Nanobody mutations against a UPF0102 protein

The target is UPF0102 protein GCM10011354_19340 from Nitriliruptoria, possibly one domain of it.

Target sequence: MDTNGTCTRPLPATALAGGTRALGRLGEDLAAQHLQADDRLEIVARNWRLSAGELRGELDLVALDHRTGTVVVCEVKTRRDAQHFGGALQAVGPRKRARLRALTGAFLCEAGLGLPHARIDLVAVDLGRHPVLHHVRDAL

Starting nanobody, numbered sequentially along the chain: DVQLVESGGGLVQPGGSLRLSCAASESTLSRYAMAWYRQGPGEQRELVAVITSRGLALYADSVKGRFTISRDNAKNMVYLLMSNLRPEDTAVYYCNRANDGPWGQGTQVTVSS

Predicted complex (target, then binder):
């Protein structure tokens, strides 16, 4: 694991053993399992949507880093026809990044627990020939 | 797999109180953040409250000060104490792990005069 904010994890062939599970759901499940392997992180929401107001969209995974009190929002991108790692980052465009930041701010307001810090990570799940997961901290 | 069963719903007058219970089949609750969600008529399911594995509680703005989430890991139970209920709290309430899980049938709460 790279302490500079990037982790690459090979995924076992059994990670693909879900049969009919939708690709996006499978990717989110693998990302969630990856986050749970870090004993500092605890997932506190999945597919969170703002309950009211004009802002549309959802946060894929939201975790709490117990050591720092940081809210960690993870955007999950899942693909079968793997692209270069940089391509996954570029696939999250400026409008999506802005929406993620707005939704993250909304989550912080609703949490209301004096958790002033948040970051947005990218988890890229490549379910191609050589399944692999890339976790980029503070990528967005 | 964890089986989660919600109970404690019912019909109550505005200003009333209810306590919802969530029972788990195993001791898996102790490792997870647990959450209550609700879905009103014609609405999307929304997060109401979360309690982390360490006991930290988070609440939606619409229920802060009126609802209390708690857990009893020894009994594999999660609770939602709802007080000062309002008609807009009418919904089916669901318990789930915050990170995963299929939805159960939920428990109906109806706040009506």
């Amino acid at each position: 694991m790279d302490t500079n904010g990037t982790c690459t994890r090979p995924l076992p062939a059994t990670a693909l053993a879900g049969g009919t599970r939708a690709l996006g759901r499978l990717g989110e499940d693998l990302a969630a399992q990856h986050l749970q392997a870090d004993d500092r992180l605890e997932i506190v929401a999945r597919n969170w949507r703002l309950s009211a107001g004009e802002l549309r969209g959802e946060l894929d995974l939201v975790a709490l880093d117990h050591r720092t009190g940081t809210v960690v929002v993870c955007e999950v991108k899942t693909r079968r026809d793997a692209q270069h790692f940089g391509g996954a980052l570029q696939a999250v465009g400026p409008r999506k990044r802005a929406r993620l930041r707005a939704l993250t701010g909304a989550f912080l307001c609703e949490a209301g627990l004096g958790l002033p810090h948040a970051r947005i990570d990218l988890v890229a799940v490549d379910l191609g020939r050589h399944p692999v997961l890339h976790h980029v901290r503070d990528a967005l | 797999d964890v089986q989660l069963v919600e109970s404690g719903g019912g019909l109550v007058q505005p200003g009333g109180s209810l306590r919802l219970s969530c029972a788990a089949s195993e001791s898996t609750l102790s490792r997870y953040a647990m959450a209550w969600y609700r879905q009103g008529p014609g609405e999307q399911r929304e997060l109401v409250a979360v309690i982390t594995s360490r006991g930290l509680a988070l609440y939606a703005d619409s229920v802060k000060g009126r609802f209390t989430i708690s857990r009893d890991n020894a009994k594999n139970m999660v609770y939602l104490l709802m007080s000062n209920l309002r008609p807009e709290d009418t919904a089916v309430y669901y318990c789930n792990r915050a990170n995963d899980g299929p939805w159960g049938q939920g428990t109906q709460v109806t706040v009506s005069s």

All structures and binding outcomes here are computed predictions, not measurements.

1. Arginine in place of the nanobody's Leu58 (CDR2), with asparagine in place of Asp100 (CDR3), is predicted to diminish binding sharply against the starting design, our first reference. Leu58 rests on the target's Leu113, and Asp100 forms a salt bridge with its Arg46. The variant cannot be placed reliably, and either charging a hydrophobic contact or neutralizing the acid could be responsible.

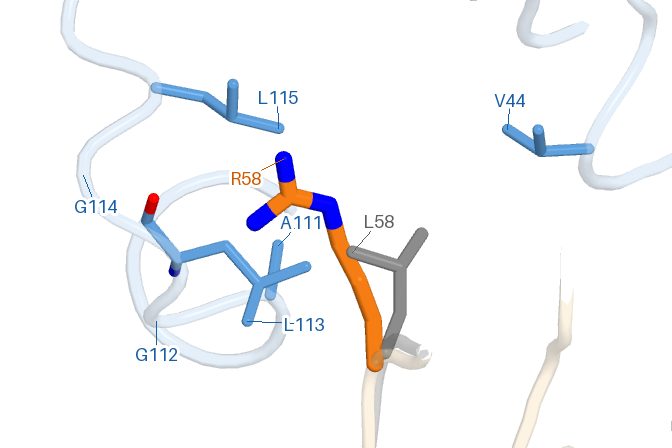
Arginine in place of Leu58, overlaid on the reference pose near target Ala111 and Leu113, with the old side chain gray, the new one orange and target residues blue. Each close-up shows one of several predicted models, with close polar atoms joined by dashes; the text follows the consensus of the predictions, so the two can differ.

2. Lysine in place of Ala33 (CDR1) and leucine in place of Thr52 (CDR2) are together predicted to diminish binding greatly. Ala33 sits against the target's Glu42 and hydrogen-bonds to it through the backbone, while Thr52 grazes the same area. No dependable pose emerges. Lysine could complement the glutamate's charge, but there may be too little room.

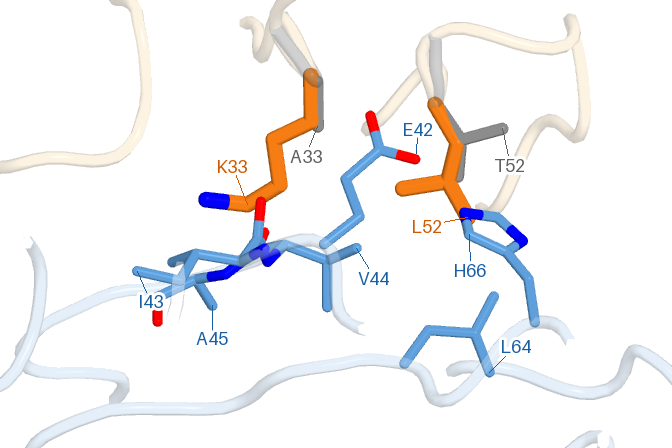
Lys33 and Leu52 overlaid on the reference pose, near target Glu42 and Val44.

3. With histidine in place of Thr52 and leucine in place of Arg54, both in CDR2, the design is predicted to diminish binding steeply. In the reference, Arg54 leans on the target's His66, which Thr52 also brushes. The new arrangement is uncertain, so crowding and lost charge both remain possible causes.

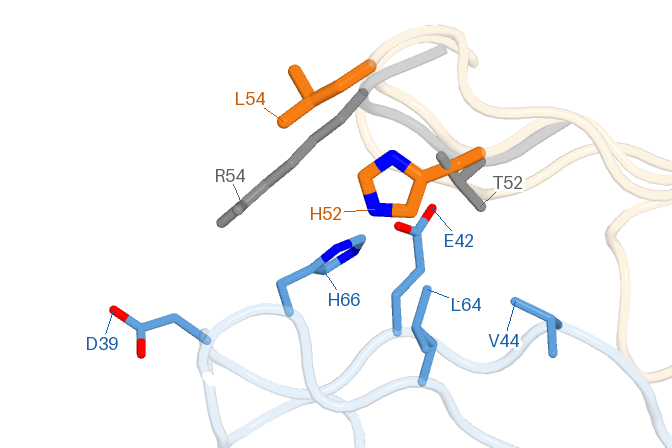
His52 and Leu54 overlaid on the reference pose, near target Glu42, Leu64 and His66.

4. Glutamate in place of Asp100 is predicted to boost binding, and this design becomes the reference. Aspartate pairs with the target's Arg46 but lies close to the like charge of its Asp29. Glutamate lies against Arg46 with neither the salt bridge nor that unfavorable neighbor, suggesting that the longer side chain relieves repulsion.

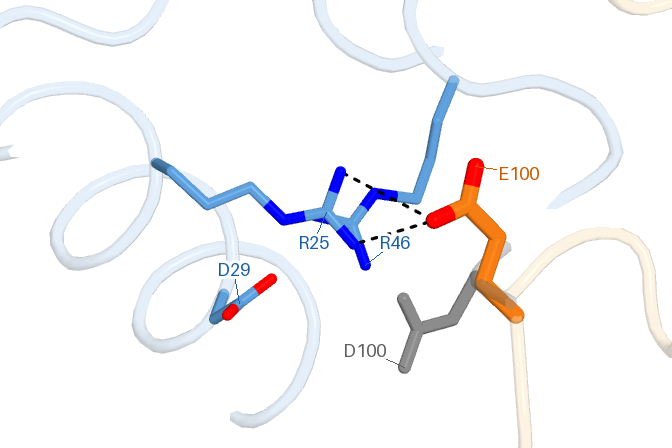
Glutamate in place of Asp100, beside target Arg25, Asp29 and Arg46.

5. A large loss follows from valine in place of Leu58 and arginine in place of Ala98 (CDR3): the pair is predicted to diminish binding and yields no trustworthy pose. In this reference Leu58 only skims the target's Ala111, while Ala98 rests on its Val44. A long, charged residue seems ill suited to the latter spot, though the mutations are not separated.

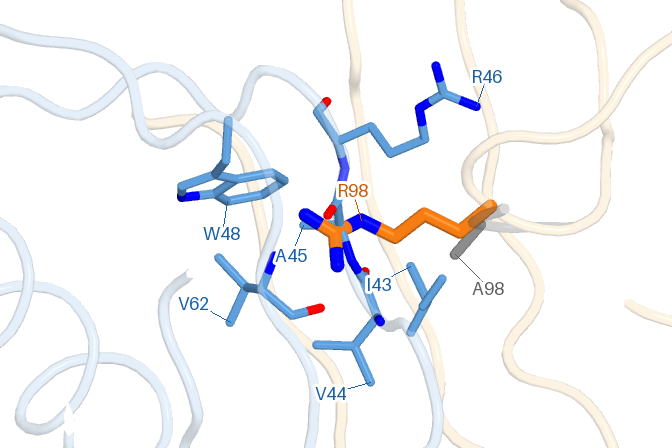
Arginine in place of Ala98, overlaid on the reference pose near target Val44 and Arg46.

6. Asparagine in place of Val50 (CDR2) is predicted to diminish binding severely. Val50 makes a hydrophobic contact with the target's Val44, and the variant has no reliable placement. The two side chains are similar in size, so the likely cost is setting a polar amide against a nonpolar surface.

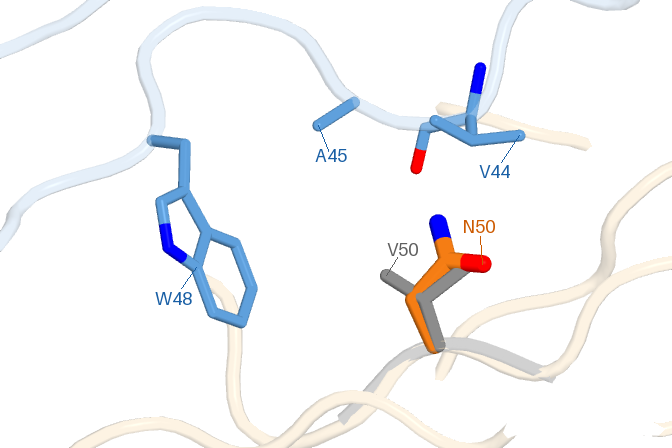
Asparagine in place of Val50, overlaid on the reference pose near target Val44 and Trp48.

7. Lysine in place of Tyr32 (CDR1) is predicted to diminish binding heavily, leaving the pose in doubt. Tyr32 makes only glancing contact with the target's Glu42, which does not explain so large an effect. Its ring may help support the nanobody's own loops.

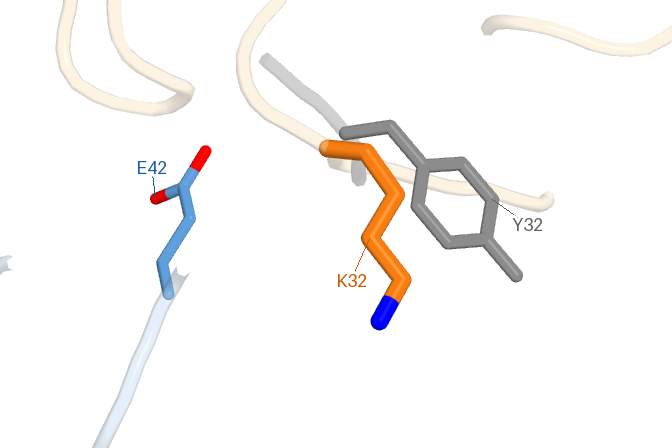
Lysine in place of Tyr32, near target Glu42.

8. Glycine in place of Asn99 (CDR3) is predicted to diminish binding by a wide margin. Asparagine hydrogen-bonds to the target's Gln36 and sits against its Ile43, whereas glycine merely brushes Arg46. Removing the side chain gives up both contacts and may also loosen the loop.

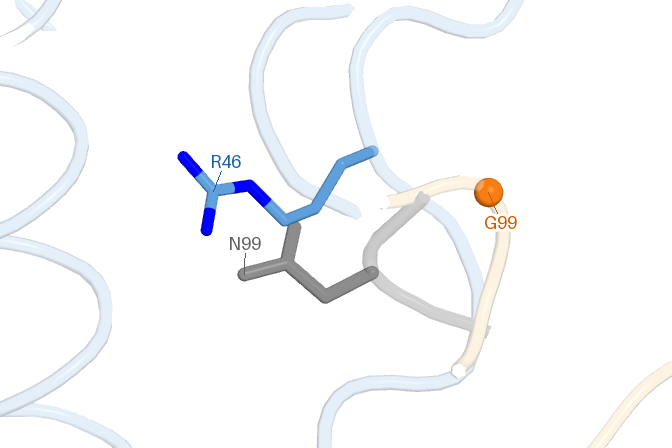
Glycine in place of Asn99 near target Arg46, with the old binder overlaid on the new pose.

9. Lysine in place of Arg54 plus tryptophan in place of Leu56 (CDR2) is predicted to diminish binding drastically. Lys54 still meets the target's His66, but position 56 leaves Leu113 for the target's Leu64 and His66. In the nanobody framework, Lys64 gains a hydrogen bond to the backbone of target Gly112, and Leu47 loses contact with target Trp48. The bulky ring may be shifting how the nanobody sits.

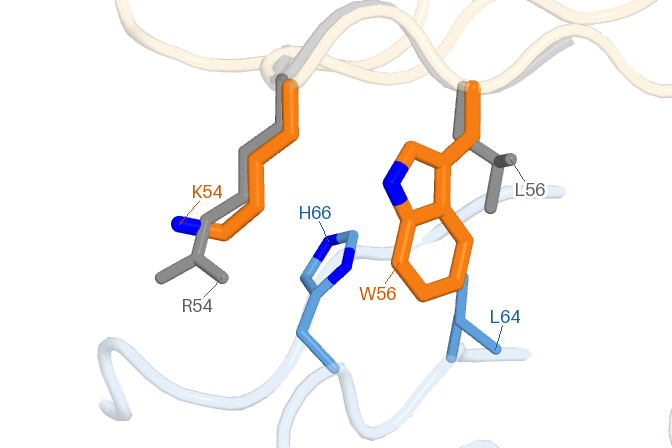
Trp56 and Lys54 near target Leu64 and His66, with the old binder overlaid on the new pose.

10. Asparagine in place of Glu100 is predicted to diminish binding markedly. Both side chains lie against the target's Arg46, so the contacts alone do not explain the drop. Aspartate, about the size of asparagine, fares far better than this here, which points to the value of negative charge beside the arginine.

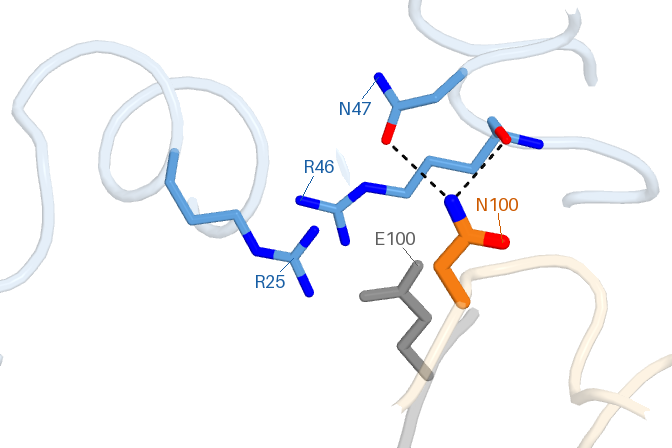
Asparagine in place of Glu100, beside target Arg25, Arg46 and Asn47.

11. Combining tyrosine in place of Thr52 with leucine in place of Ser53 (CDR2) is predicted to diminish binding sharply, and the complex becomes uncertain. Ser53 hydrogen-bonds to the target's Glu42 through both backbone and side chain, and leucine has no hydroxyl to offer. Tyrosine also adds bulk where Thr52 lightly meets the target's Glu42, Val44 and Leu64, so either mutation could be costly.

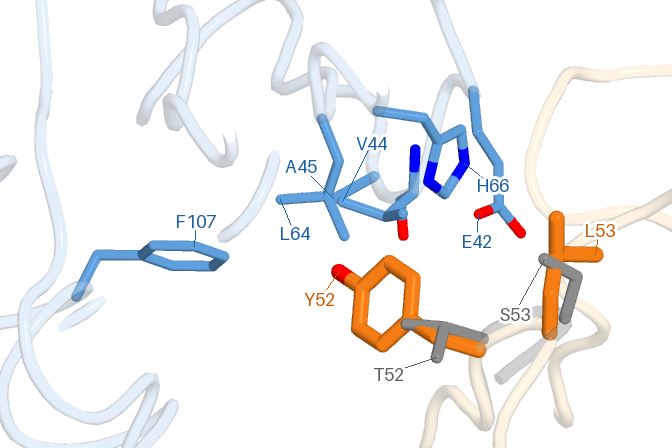
Tyr52 and Leu53 overlaid on the reference pose, near target Glu42, Val44 and Leu64.

12. Lysine in place of Arg54 plus threonine in place of Leu56 is predicted to boost binding, and both carry into the new reference. The partners stay the same, target His66 for position 54 and target Leu113 for position 56, so the contacts do not show which mutation helps. Design 9 differs only at position 56, however, so compact threonine is clearly favored over tryptophan.

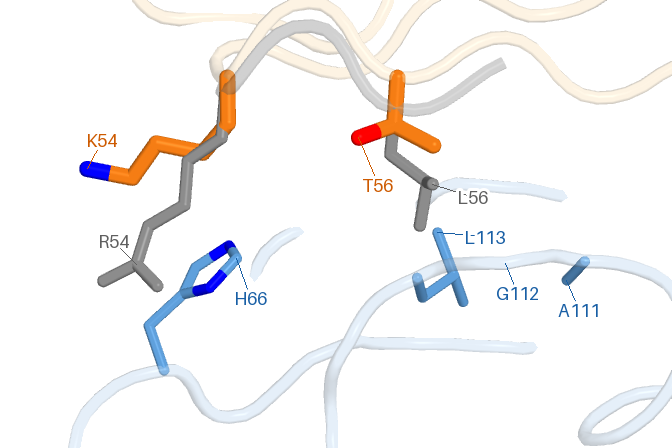
Thr56 and Lys54 beside target His66 and Leu113.

13. Leucine in place of Ala33, alongside serine in place of Val50, is predicted to diminish binding greatly. Both original residues rest on the target's Val44, and Ala33 also meets Glu42. With no credible pose for the variant, the causes can only be inferred: leucine may crowd the site, while serine offers less nonpolar surface.

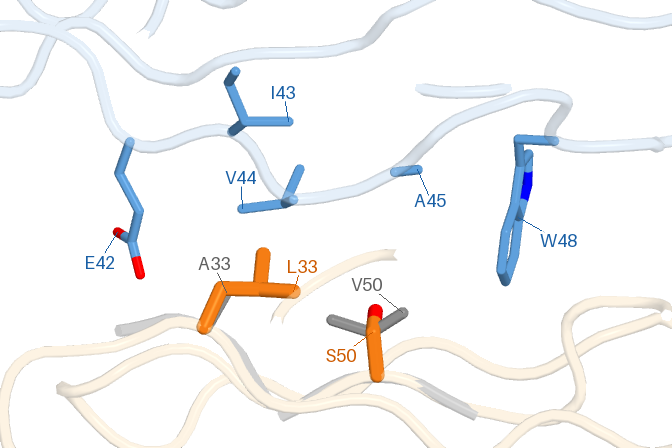
Leu33 and Ser50 overlaid on the reference pose, near target Glu42 and Val44.

14. Alanine in place of Asn99 is predicted to diminish binding, though less severely than glycine did against its reference. Alanine touches the target's Gln36 and Ile43, and its backbone hydrogen-bonds to Arg46, but the hydrogen bond to Gln36 is gone. So is one from the nanobody's Asp61 to the backbone of target Ser51. A methyl group appears to do only part of asparagine's job.

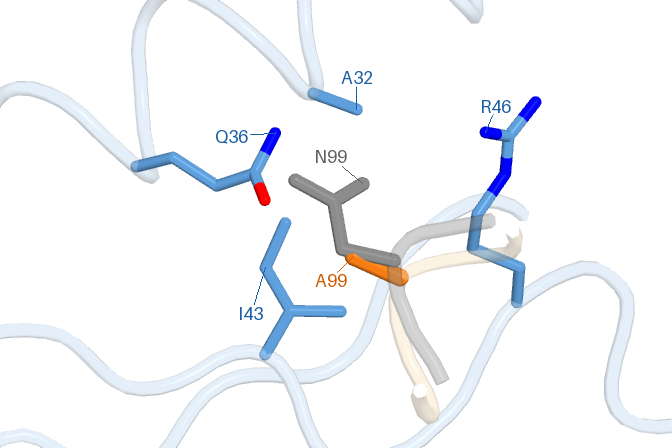
Alanine in place of Asn99, beside target Gln36, Ile43 and Arg46.

15. Isoleucine in place of Ala33 is predicted to diminish binding steeply, with no reliable pose. Alanine fits against the target's Glu42 and Val44 while its backbone bonds to Glu42. This lone mutation suggests that a larger side chain disrupts that close approach, consistent with the designs carrying lysine or leucine here.

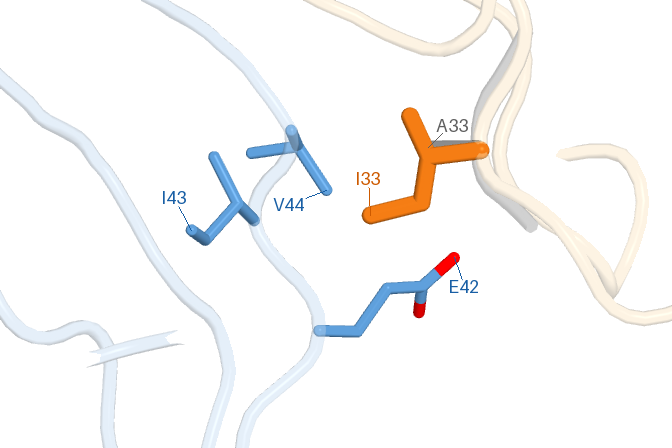
Isoleucine in place of Ala33, overlaid on the reference pose near target Glu42, Ile43 and Val44.

16. Alanine in place of Ser53 and aspartate in place of Glu100 are jointly predicted to diminish binding heavily, leaving the placement unresolved. In this reference, Glu100 forms salt bridges with the target's Arg25 and Arg46, which a shorter acid may struggle to span. Alanine also removes the hydroxyl that bonds to target Glu42, and the two effects cannot be separated.

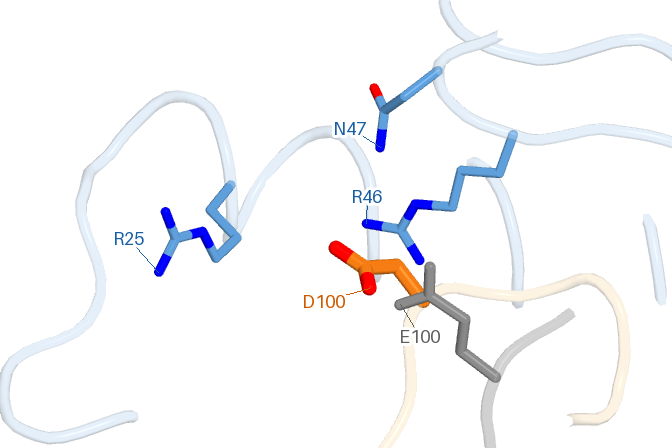
Aspartate in place of Glu100, near target Arg25, Arg46 and Asn47.

17. Serine in place of Thr56 is predicted to leave binding essentially unchanged, and the reference keeps threonine. Contact with the target's Leu113 becomes slight, so threonine's extra methyl group apparently contributes little.

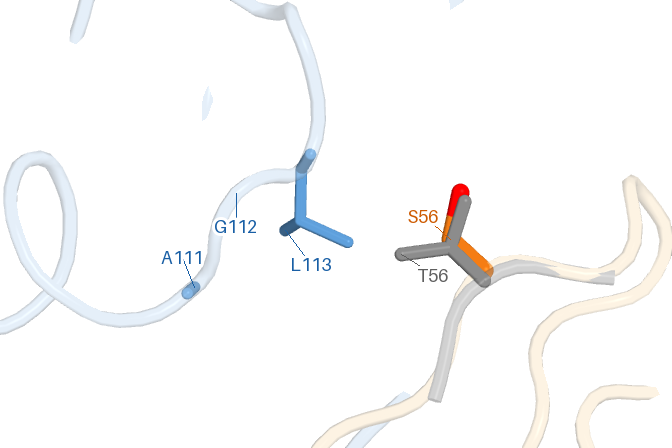
Serine in place of Thr56, near target Ala111, Gly112 and Leu113.

The best overall is design 12, which carries Lys54, Thr56 and Glu100. It is predicted to bind far better than the starting nanobody, although its modelled interface is only moderately certain.

Final sequence: DVQLVESGGGLVQPGGSLRLSCAASESTLSRYAMAWYRQGPGEQRELVAVITSKGTALYADSVKGRFTISRDNAKNMVYLLMSNLRPEDTAVYYCNRANEGPWGQGTQVTVSS

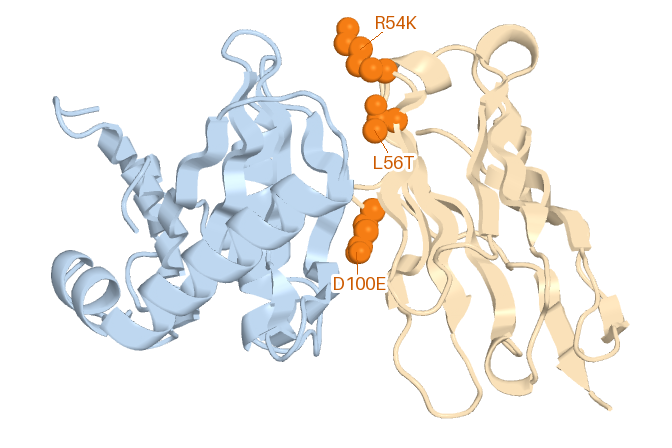
The final complex, with the target pale blue, the nanobody pale orange and the side chains that differ from the start as orange spheres.

The predictions favor a close fit along the target's strand from Glu42 to Arg46. Small, nonpolar Ala33, Val50 and Ala98 on the nanobody cover the target's Val44, while Ser53 and the Ala33 backbone hydrogen-bond to its Glu42. In CDR3, asparagine is preferred at 99, bonding to target Gln36, and glutamate at 100, reaching target Arg25 and Arg46.

Around this core, the nanobody's Lys54 meets target His66, a small residue at 56 suits target Leu113, and Leu58 lies in the hydrophobic patch of target Trp48, Phe107, Ala111 and Leu113. The framework adds Leu47 against target Trp48, with salt bridges from Glu46 to target Arg49 and from Lys64 to target Glu110, though these positions are never mutated.

The predictions disfavor bulk at 33, tryptophan at 56, a polar residue at 50, lysine at 32, trimming Asn99 and neutralizing position 100. Keeping Thr52, Ser53, Leu58 and Ala98 also looks prudent, but their replacements appear only in paired mutations.